# Swapping side chains on a nanobody against a bacterial SCP2 domain

The target is a bacterial SCP2 domain-containing protein.

Target sequence: MTLVEALQTMAANFNPALAKGVNAVIQLNATGDGGGNYALAIADGKFDVQEGVVEQPTVTINVAAQDWIDIIGGRLDPTKAFMSGKLRIAGDLGLMMRFQRMFMTG

Starting nanobody, numbered sequentially along the chain: QWQLVESGGGLVQAGGSLRLSCTASGFIFSEVVFGWYRQTAGNEREWVAFIEIDGEPHYADSVKGRFTISRDNAKNTVYLQMNSLKPEDTAVYYCAALEPETFTLSWGQGTPVTVSS

In silico complex, binder last:
Amino acid sequence: MTLVEALQTMAANFNPALAKGVNAVIQLNATGDGGGNYALAIADGKFDVQEGVVEQPTVTINVAAQDWIDIIGGRLDPTKAFMSGKLRIAGDLGLMMRFQRMFMTG
Amino acid sequence: QWQLVESGGGLVQAGGSLRLSCTASGFIFSEVVFGWYRQTAGNEREWVAFIEIDGEPHYADSVKGRFTISRDNAKNTVYLQMNSLKPEDTAVYYCAALEPETFTLSWGQGTPVTVSS
Repeated sequence: MTLVEALQTMAANFNPALAKGVNAVIQLNATGDGGGNYALAIADGKFDVQEGVVEQPTVTINVAAQDWIDIIGGRLDPTKAFMSGKLRIAGDLGLMMRFQRMFMTG
Repeated sequence: QWQLVESGGGLVQAGGSLRLSCTASGFIFSEVVFGWYRQTAGNEREWVAFIEIDGEPHYADSVKGRFTISRDNAKNTVYLQMNSLKPEDTAVYYCAALEPETFTLSWGQGTPVTVSS
């Protein structure tokens, strides 16, 4: 699985009903081989992914590309990644509660 | 208010052992993931170990095989058993509890550990 494929999987899992009233940009900075920087925009119940860096994201996520791929692929639990320092999150942390729910199945 | 209080730090000779305790209050202890972190002056806090709700432990490579994290839900306490201590284990040790929905950590005040050679 590539980083682009992981981002496509996120888009496929996105739940617009749980994104009501949310307008946010999450800056994903994925390091290492196959990495890249992506702006993950949530607006009007829609999820959009653009390659690049935004000036004032709502939340910044710093993670190795392979770790992000493993999180999205269900091979690495995001709690385990966060506790061990693999997943670094800064910004509006109240939004992270809603973000997790928008992309969770079940 | 989530409250965490560490104890059990001190001075120990290299090769020795210490047991750190972290007593928690203000939340349902059995539903929370806990971790131990350590910090030396001028450096970022370093992850040491964490323990899941079901008791599954996880360790940094630098401590694997020497340190054991455990939890006692009846006593609202998390432990870090530190064996075969080395001078490089000298740090302030912090207990942390994960607020799961916001990915934020609530921290204790820390307990200093000094390992002399």

Every structure and outcome here comes from prediction rather than measurement.

## Step 1: V33F, F34L and E99D

In the binder's CDR1, V33 rests against target T79 and M83, and F34 grazes that methionine. E99 in CDR3 has no lasting contact. Is it true that V33F, F34L and E99D would leave predicted binding unaffected?

No, binding is predicted to rise, and this variant becomes the running best. F33 keeps the valine's partners, L34 stays marginal, and D99 stays off the target. In CDR3, F103 gains target M97, E101 loses its packing and backbone hydrogen bond there, and T102 leaves target L93. The larger ring at 33 may fill its space better, though this step cannot separate the swaps.

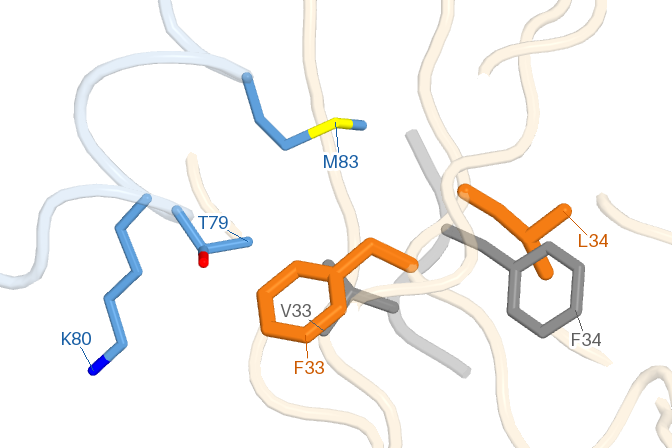
V33F and F34L beside target T79, K80 and M83, with old side chains gray, new ones orange and target residues blue. Throughout, dashed lines are the polar contacts of just the one model drawn; a bond that most other predictions lack is treated as absent in the text.

## Step 2: F50D, E52V and E101Q

In CDR2, F50 lies against target K80, M83 and S84, and E52 forms a salt bridge with that lysine. Binder E101 skims target M97. Hypothetically, would F50D, E52V and E101Q make this binder worse or better?

Far worse, by prediction, and the variant cannot be placed reliably on the target. Trading an aromatic face for a charge while removing a salt bridge is a plausible cause.

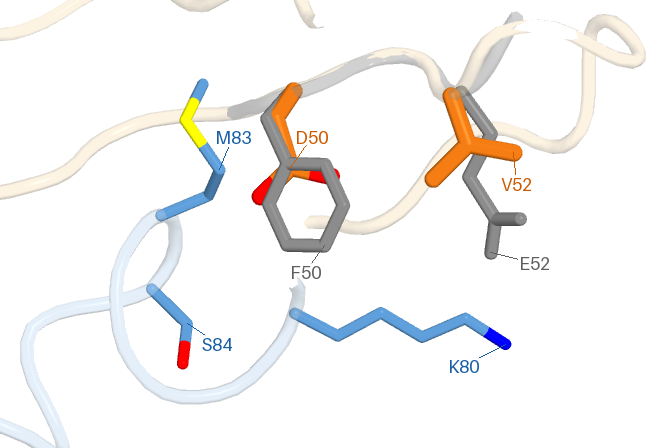
F50D and E52V, laid onto the earlier design's pose, with target K80, M83 and S84.

## Step 3: F33V, E101D and T104D

Binder F33 covers target T79 and M83. In CDR3, E101 brushes target M97 and T104 has no regular partner. If we introduced F33V, E101D and T104D, should we expect the binder to improve?

No, expect a steep decline. No dependable binding arrangement emerges. Losing the ring at 33 may be responsible, as may the extra negative charge in CDR3.

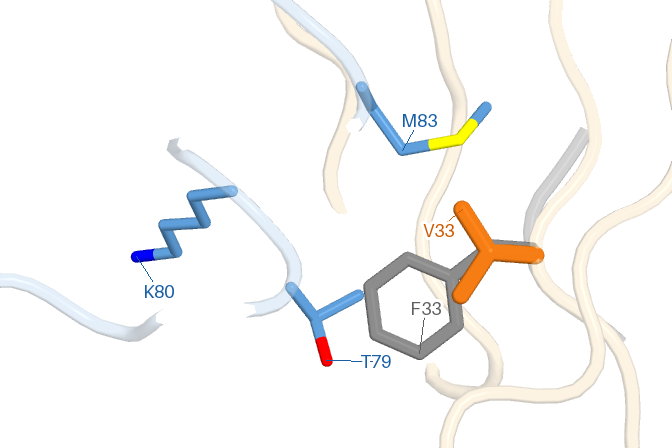
F33V with target T79, K80 and M83.

## Step 4: L98F

L98 in CDR3 sits against target F82 and M83. How does L98F rate for predicted affinity: positive, negative or null?

Positive, most likely, and the swap joins the running best. F98 keeps both contacts and also reaches target T79. A broad, flat ring probably covers this largely hydrophobic stretch of helix more fully than leucine can.

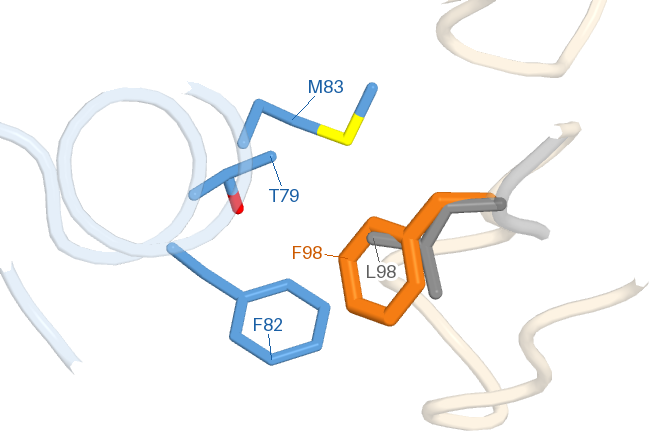
L98F with target T79, F82 and M83.

## Step 5: E31D

E31 in CDR1 makes no persistent contact with the target. Say we engineered E31D into the binder: gain, loss or no real change in modelled binding?

No real change, so the running best keeps E31. The aspartate also stays clear of the target, and shortening an unengaged side chain while keeping its charge presumably alters little.

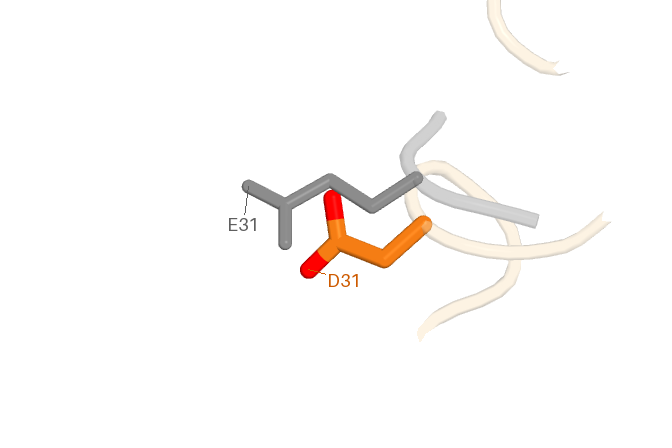
E31D, with no target residue near enough to draw.

## Step 6: F98M, P100N and E101D

Within CDR3, F98 meets target T79, F82 and M83, while P100 leans on that threonine. Binder E101 only grazes target M97 and R101. Is the variant with F98M, P100N and E101D predicted to bind less well than the running best?

Yes, far less well, and its position on the target is uncertain. Replacing a rigid ring and a backbone-restraining proline with flexible residues may cost the loop both its fit and its shape.

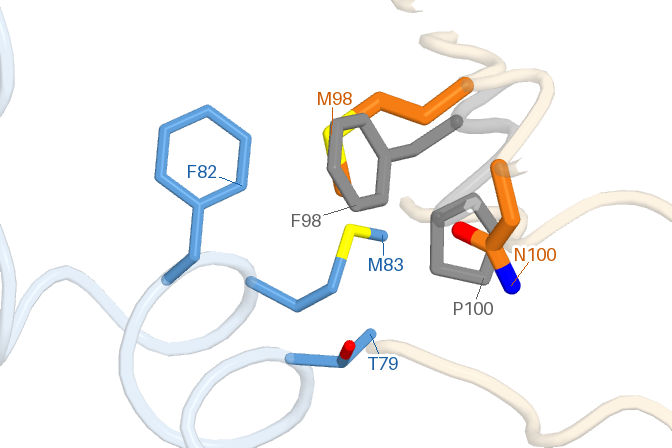
F98M and P100N, laid onto the earlier design's pose, with target T79, F82 and M83.

## Step 7: F33A, I53P and E101D

Binder F33 touches target T79 and M83, I53 in CDR2 has no stable contact, and binder E101 skims target M97 and R101. Is it true that F33A, I53P and E101D would leave predicted binding unaffected?

No, binding is expected to drop. A33 reaches only target M83, while D101 makes a backbone hydrogen bond with target M97. Binder F103 shifts from target L93 and M97 toward P78 and T79, and binder F50 loses target S84. Alanine may leave a hollow around which the interface rearranges, though the other swaps could contribute.

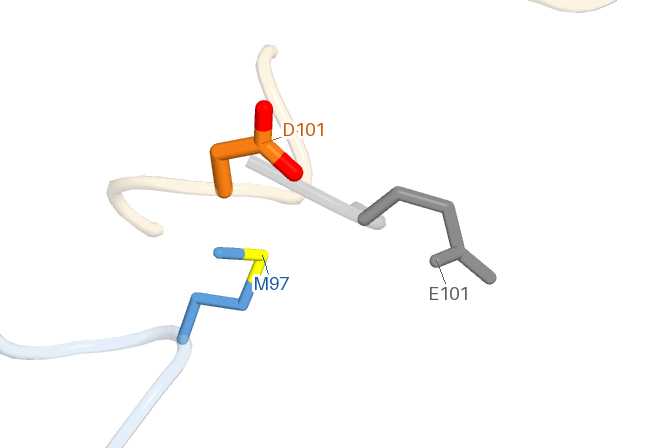
E101D with target M97, the old binder laid onto the new pose.

## Step 8: H58N

H58 in CDR2 makes only glancing contact with target K80. Hypothetically, would H58N make this binder worse or better?

Neither, according to the prediction, and the swap is not kept. N58 has no consistent contact, which suggests that the histidine's light touch on the lysine contributes little.

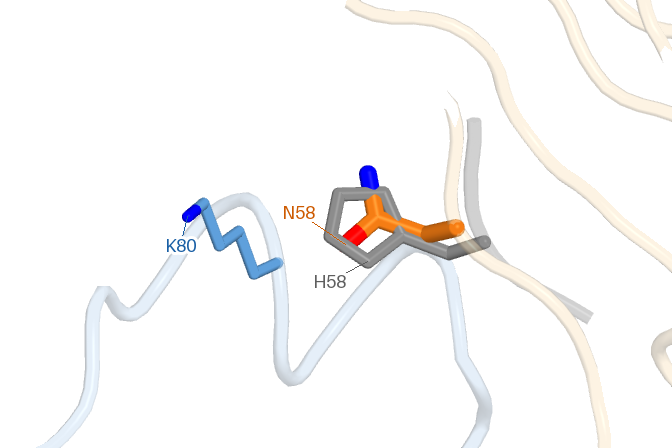
H58N with target K80.

## Step 9: H58N, F98L and E101S

Binder F98 presses on target T79, F82 and M83. More lightly, binder H58 brushes target K80, and binder E101 brushes target M97 and R101. If we introduced H58N, F98L and E101S, should we expect an improvement?

No, expect a decline. L98 loses target T79, N58 disengages and S101 just reaches target M97, although binder E52 gains packing against target K80. Since H58N alone is neutral and F98L undoes step 4, the missing ring is the likeliest cause.

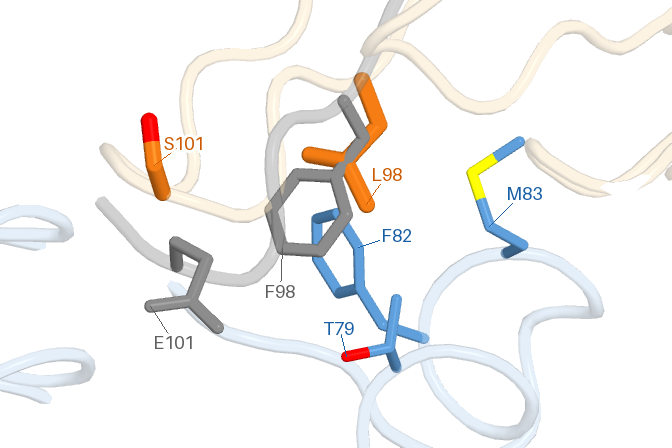
F98L and E101S with target T79, F82 and M83.

## Step 10: L34F, T102R and F103S

F103 in CDR3 nestles among target F82, I89, L93, M96, M97 and Q100. Binder L34 and T102 graze target M83 and M97, respectively. Do L34F, T102R and F103S together rate as positive, negative or null for predicted affinity?

Strongly negative, most likely, with no trustworthy model of the complex. A small, polar serine probably cannot fill the greasy pocket that the ring occupies, but its effect is not separated from those of the other swaps.

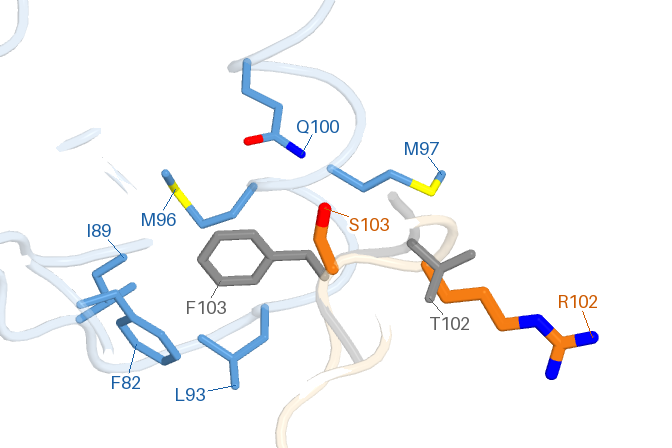
F103S and T102R, laid onto the earlier design's pose, with target F82, I89, L93, M96, M97 and Q100.

## Step 11: F33I

F33 in CDR1 spans target T79 and M83. Say we engineered in F33I alone: gain, loss or no real change in computed binding?

A loss. I33 holds target M83 but not T79, and binder F50 and F103 lose target S84 and M97, respectively. Hydrophobic character alone seems insufficient here, as the shorter, branched side chain lacks the ring's reach.

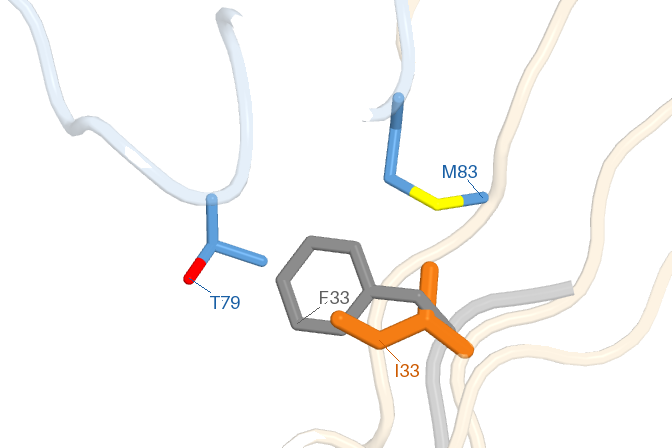
F33I with target T79 and M83.

## Step 12: F98Y

F98 in CDR3 lies across target T79, F82 and M83. Is the F98Y variant expected to bind less well than the running best?

Yes, less well. Y98 keeps the same partners, but binder F103 loses target F82 and I89, and binder L105 also loses target F82. The added hydroxyl may be hard to accommodate in this nonpolar cluster, pushing its neighbours out of place.

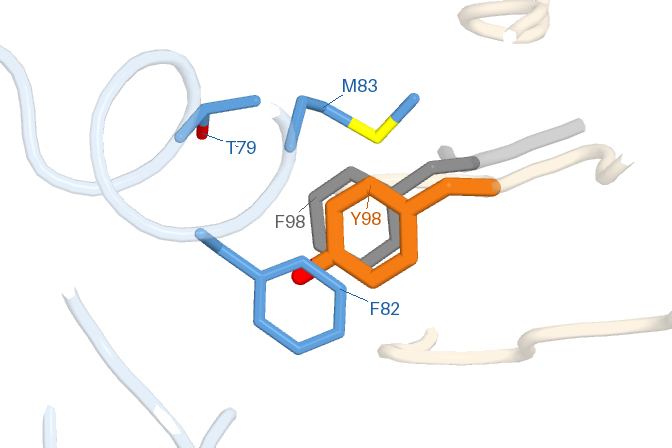
F98Y with target T79, F82 and M83.

## Step 13: L34M, F50N and F98M

Binder F50 contacts target K80, M83 and S84, and binder F98 contacts target T79, F82 and M83. L34 in CDR1 only skims the shared methionine. Is it true that L34M, F50N and F98M would leave predicted binding unaffected?

No, predicted binding falls sharply, and the variant finds no convincing placement. Removing both rings plausibly strips away much of the packing around target M83.

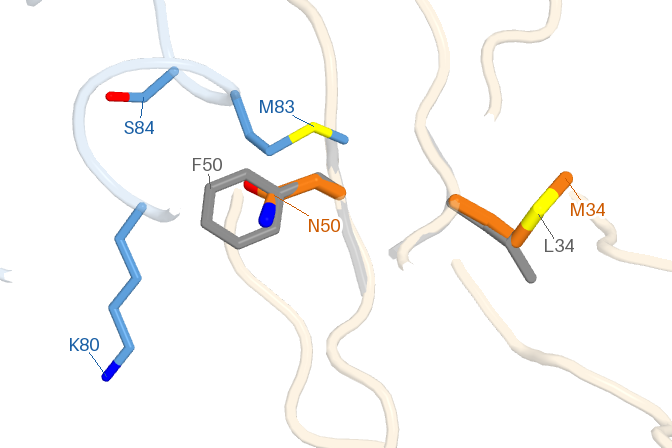
F50N and L34M, laid onto the earlier design's pose, with target K80, M83 and S84.

## Step 14: F98M

The running best still sets F98 against target T79, F82 and M83. Hypothetically, would F98M by itself make the binder worse or better?

Much worse, the prediction says. M98 touches the same residues, while binder F50 loses target S84 and binder F103 loses target L93. These modest changes do not explain so large a drop, though a flexible chain may brace the interface less well than a ring. This swap could account for much of the decline in steps 6 and 13.

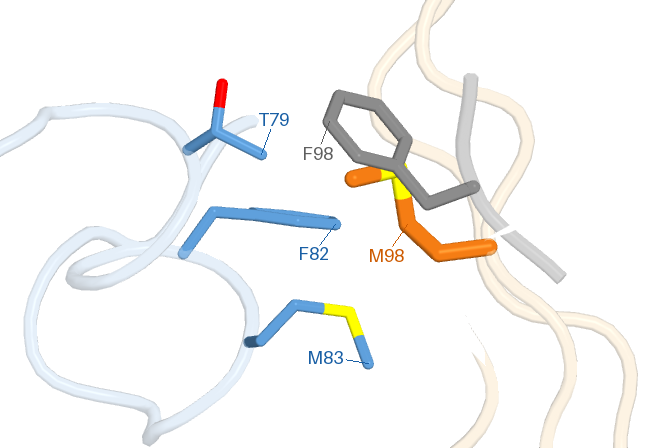
F98M with target T79, F82 and M83.

## Step 15: E31D, I53P and T102M

E31 in CDR1 and I53 in CDR2 have no lasting target contact, and T102 in CDR3 just reaches target M97. If we introduced E31D, I53P and T102M, should we expect the binder to improve?

Yes, improvement is expected, and all three swaps enter the running best. M102 settles against target M97, while D31 and P53 stay off the target. The longer nonpolar side chain is an appealing explanation, especially as E31D alone is neutral. However, T102M is not tested alone, and the proline might help by stiffening CDR2.

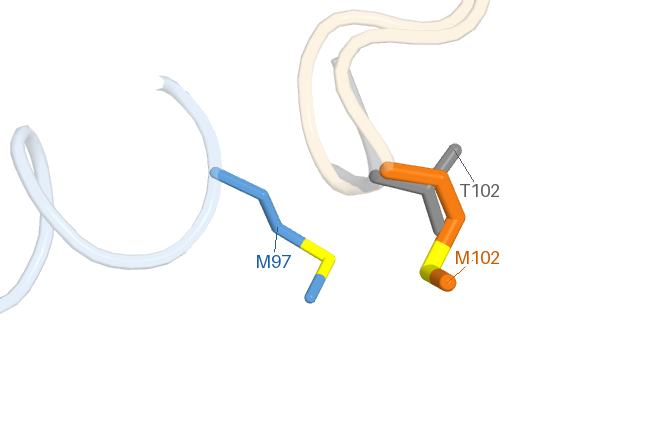
T102M with target M97.

## Step 16: F33V

In the new running best, F33 still rests on target T79 and M83. Is F33V positive, negative or null for predicted affinity?

Strongly negative, most likely, so F33 stays. V33 retains only target M83, and new packing by framework Y37 on that methionine does not compensate. As with alanine and isoleucine, contact with target T79 disappears, suggesting that the ring's reach matters. The contacts do not explain why valine costs more than those variants.

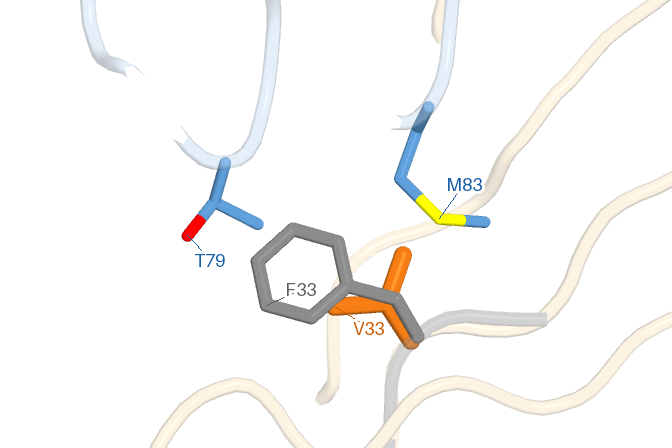
F33V with target T79 and M83.

## The final design

The overall best is the design from step 15, which carries E31D, V33F, F34L, I53P, L98F, E99D and T102M. It is predicted to bind far better than the starting nanobody, and its interface is modelled with confidence.

Final sequence: QWQLVESGGGLVQAGGSLRLSCTASGFIFSDVFLGWYRQTAGNEREWVAFIEPDGEPHYADSVKGRFTISRDNAKNTVYLQMNSLKPEDTAVYYCAAFDPEMFTLSWGQGTPVTVSS

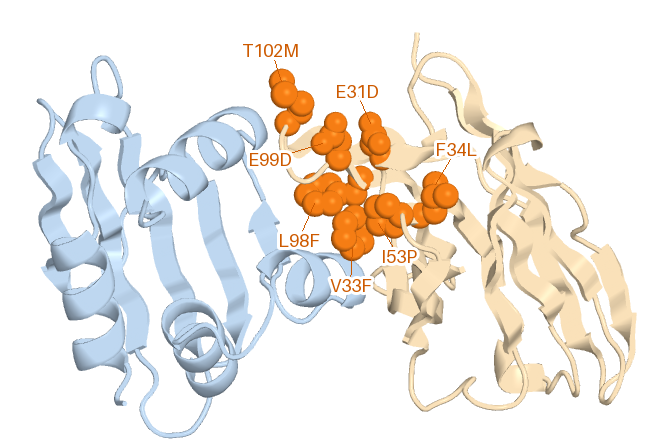
The final complex, with the target pale blue, the binder pale orange and side chains that differ from the start as orange spheres.

## What does this target want from a binder?

The predictions favor aromatic packing around the target helix bearing T79, F82 and M83. The clearest evidence is for phenylalanine at binder positions 33 and 98. Single swaps argue against valine or isoleucine at 33, and against leucine, methionine or even tyrosine at 98.

They also appear to favor binder F103 in the pocket lined by target F82, I89, L93, M96 and M97, and a long nonpolar side chain at binder position 102. In CDR2, the favored design sets F50 against target K80, M83 and S84, with acidic E52 paired to the lysine. These preferences rest on combined swaps and are less certain, but small polar replacements at 50 and 103 look best avoided.

Framework Y37 hydrogen-bonds to the backbone of target M83, framework W47 covers target M83 and S84, and L105 in CDR3 meets target F82, though none of them is varied. Binder positions 31 and 58 tolerate the mild swaps tried, so the predictions favor exploring such peripheral sites while leaving the central rings intact.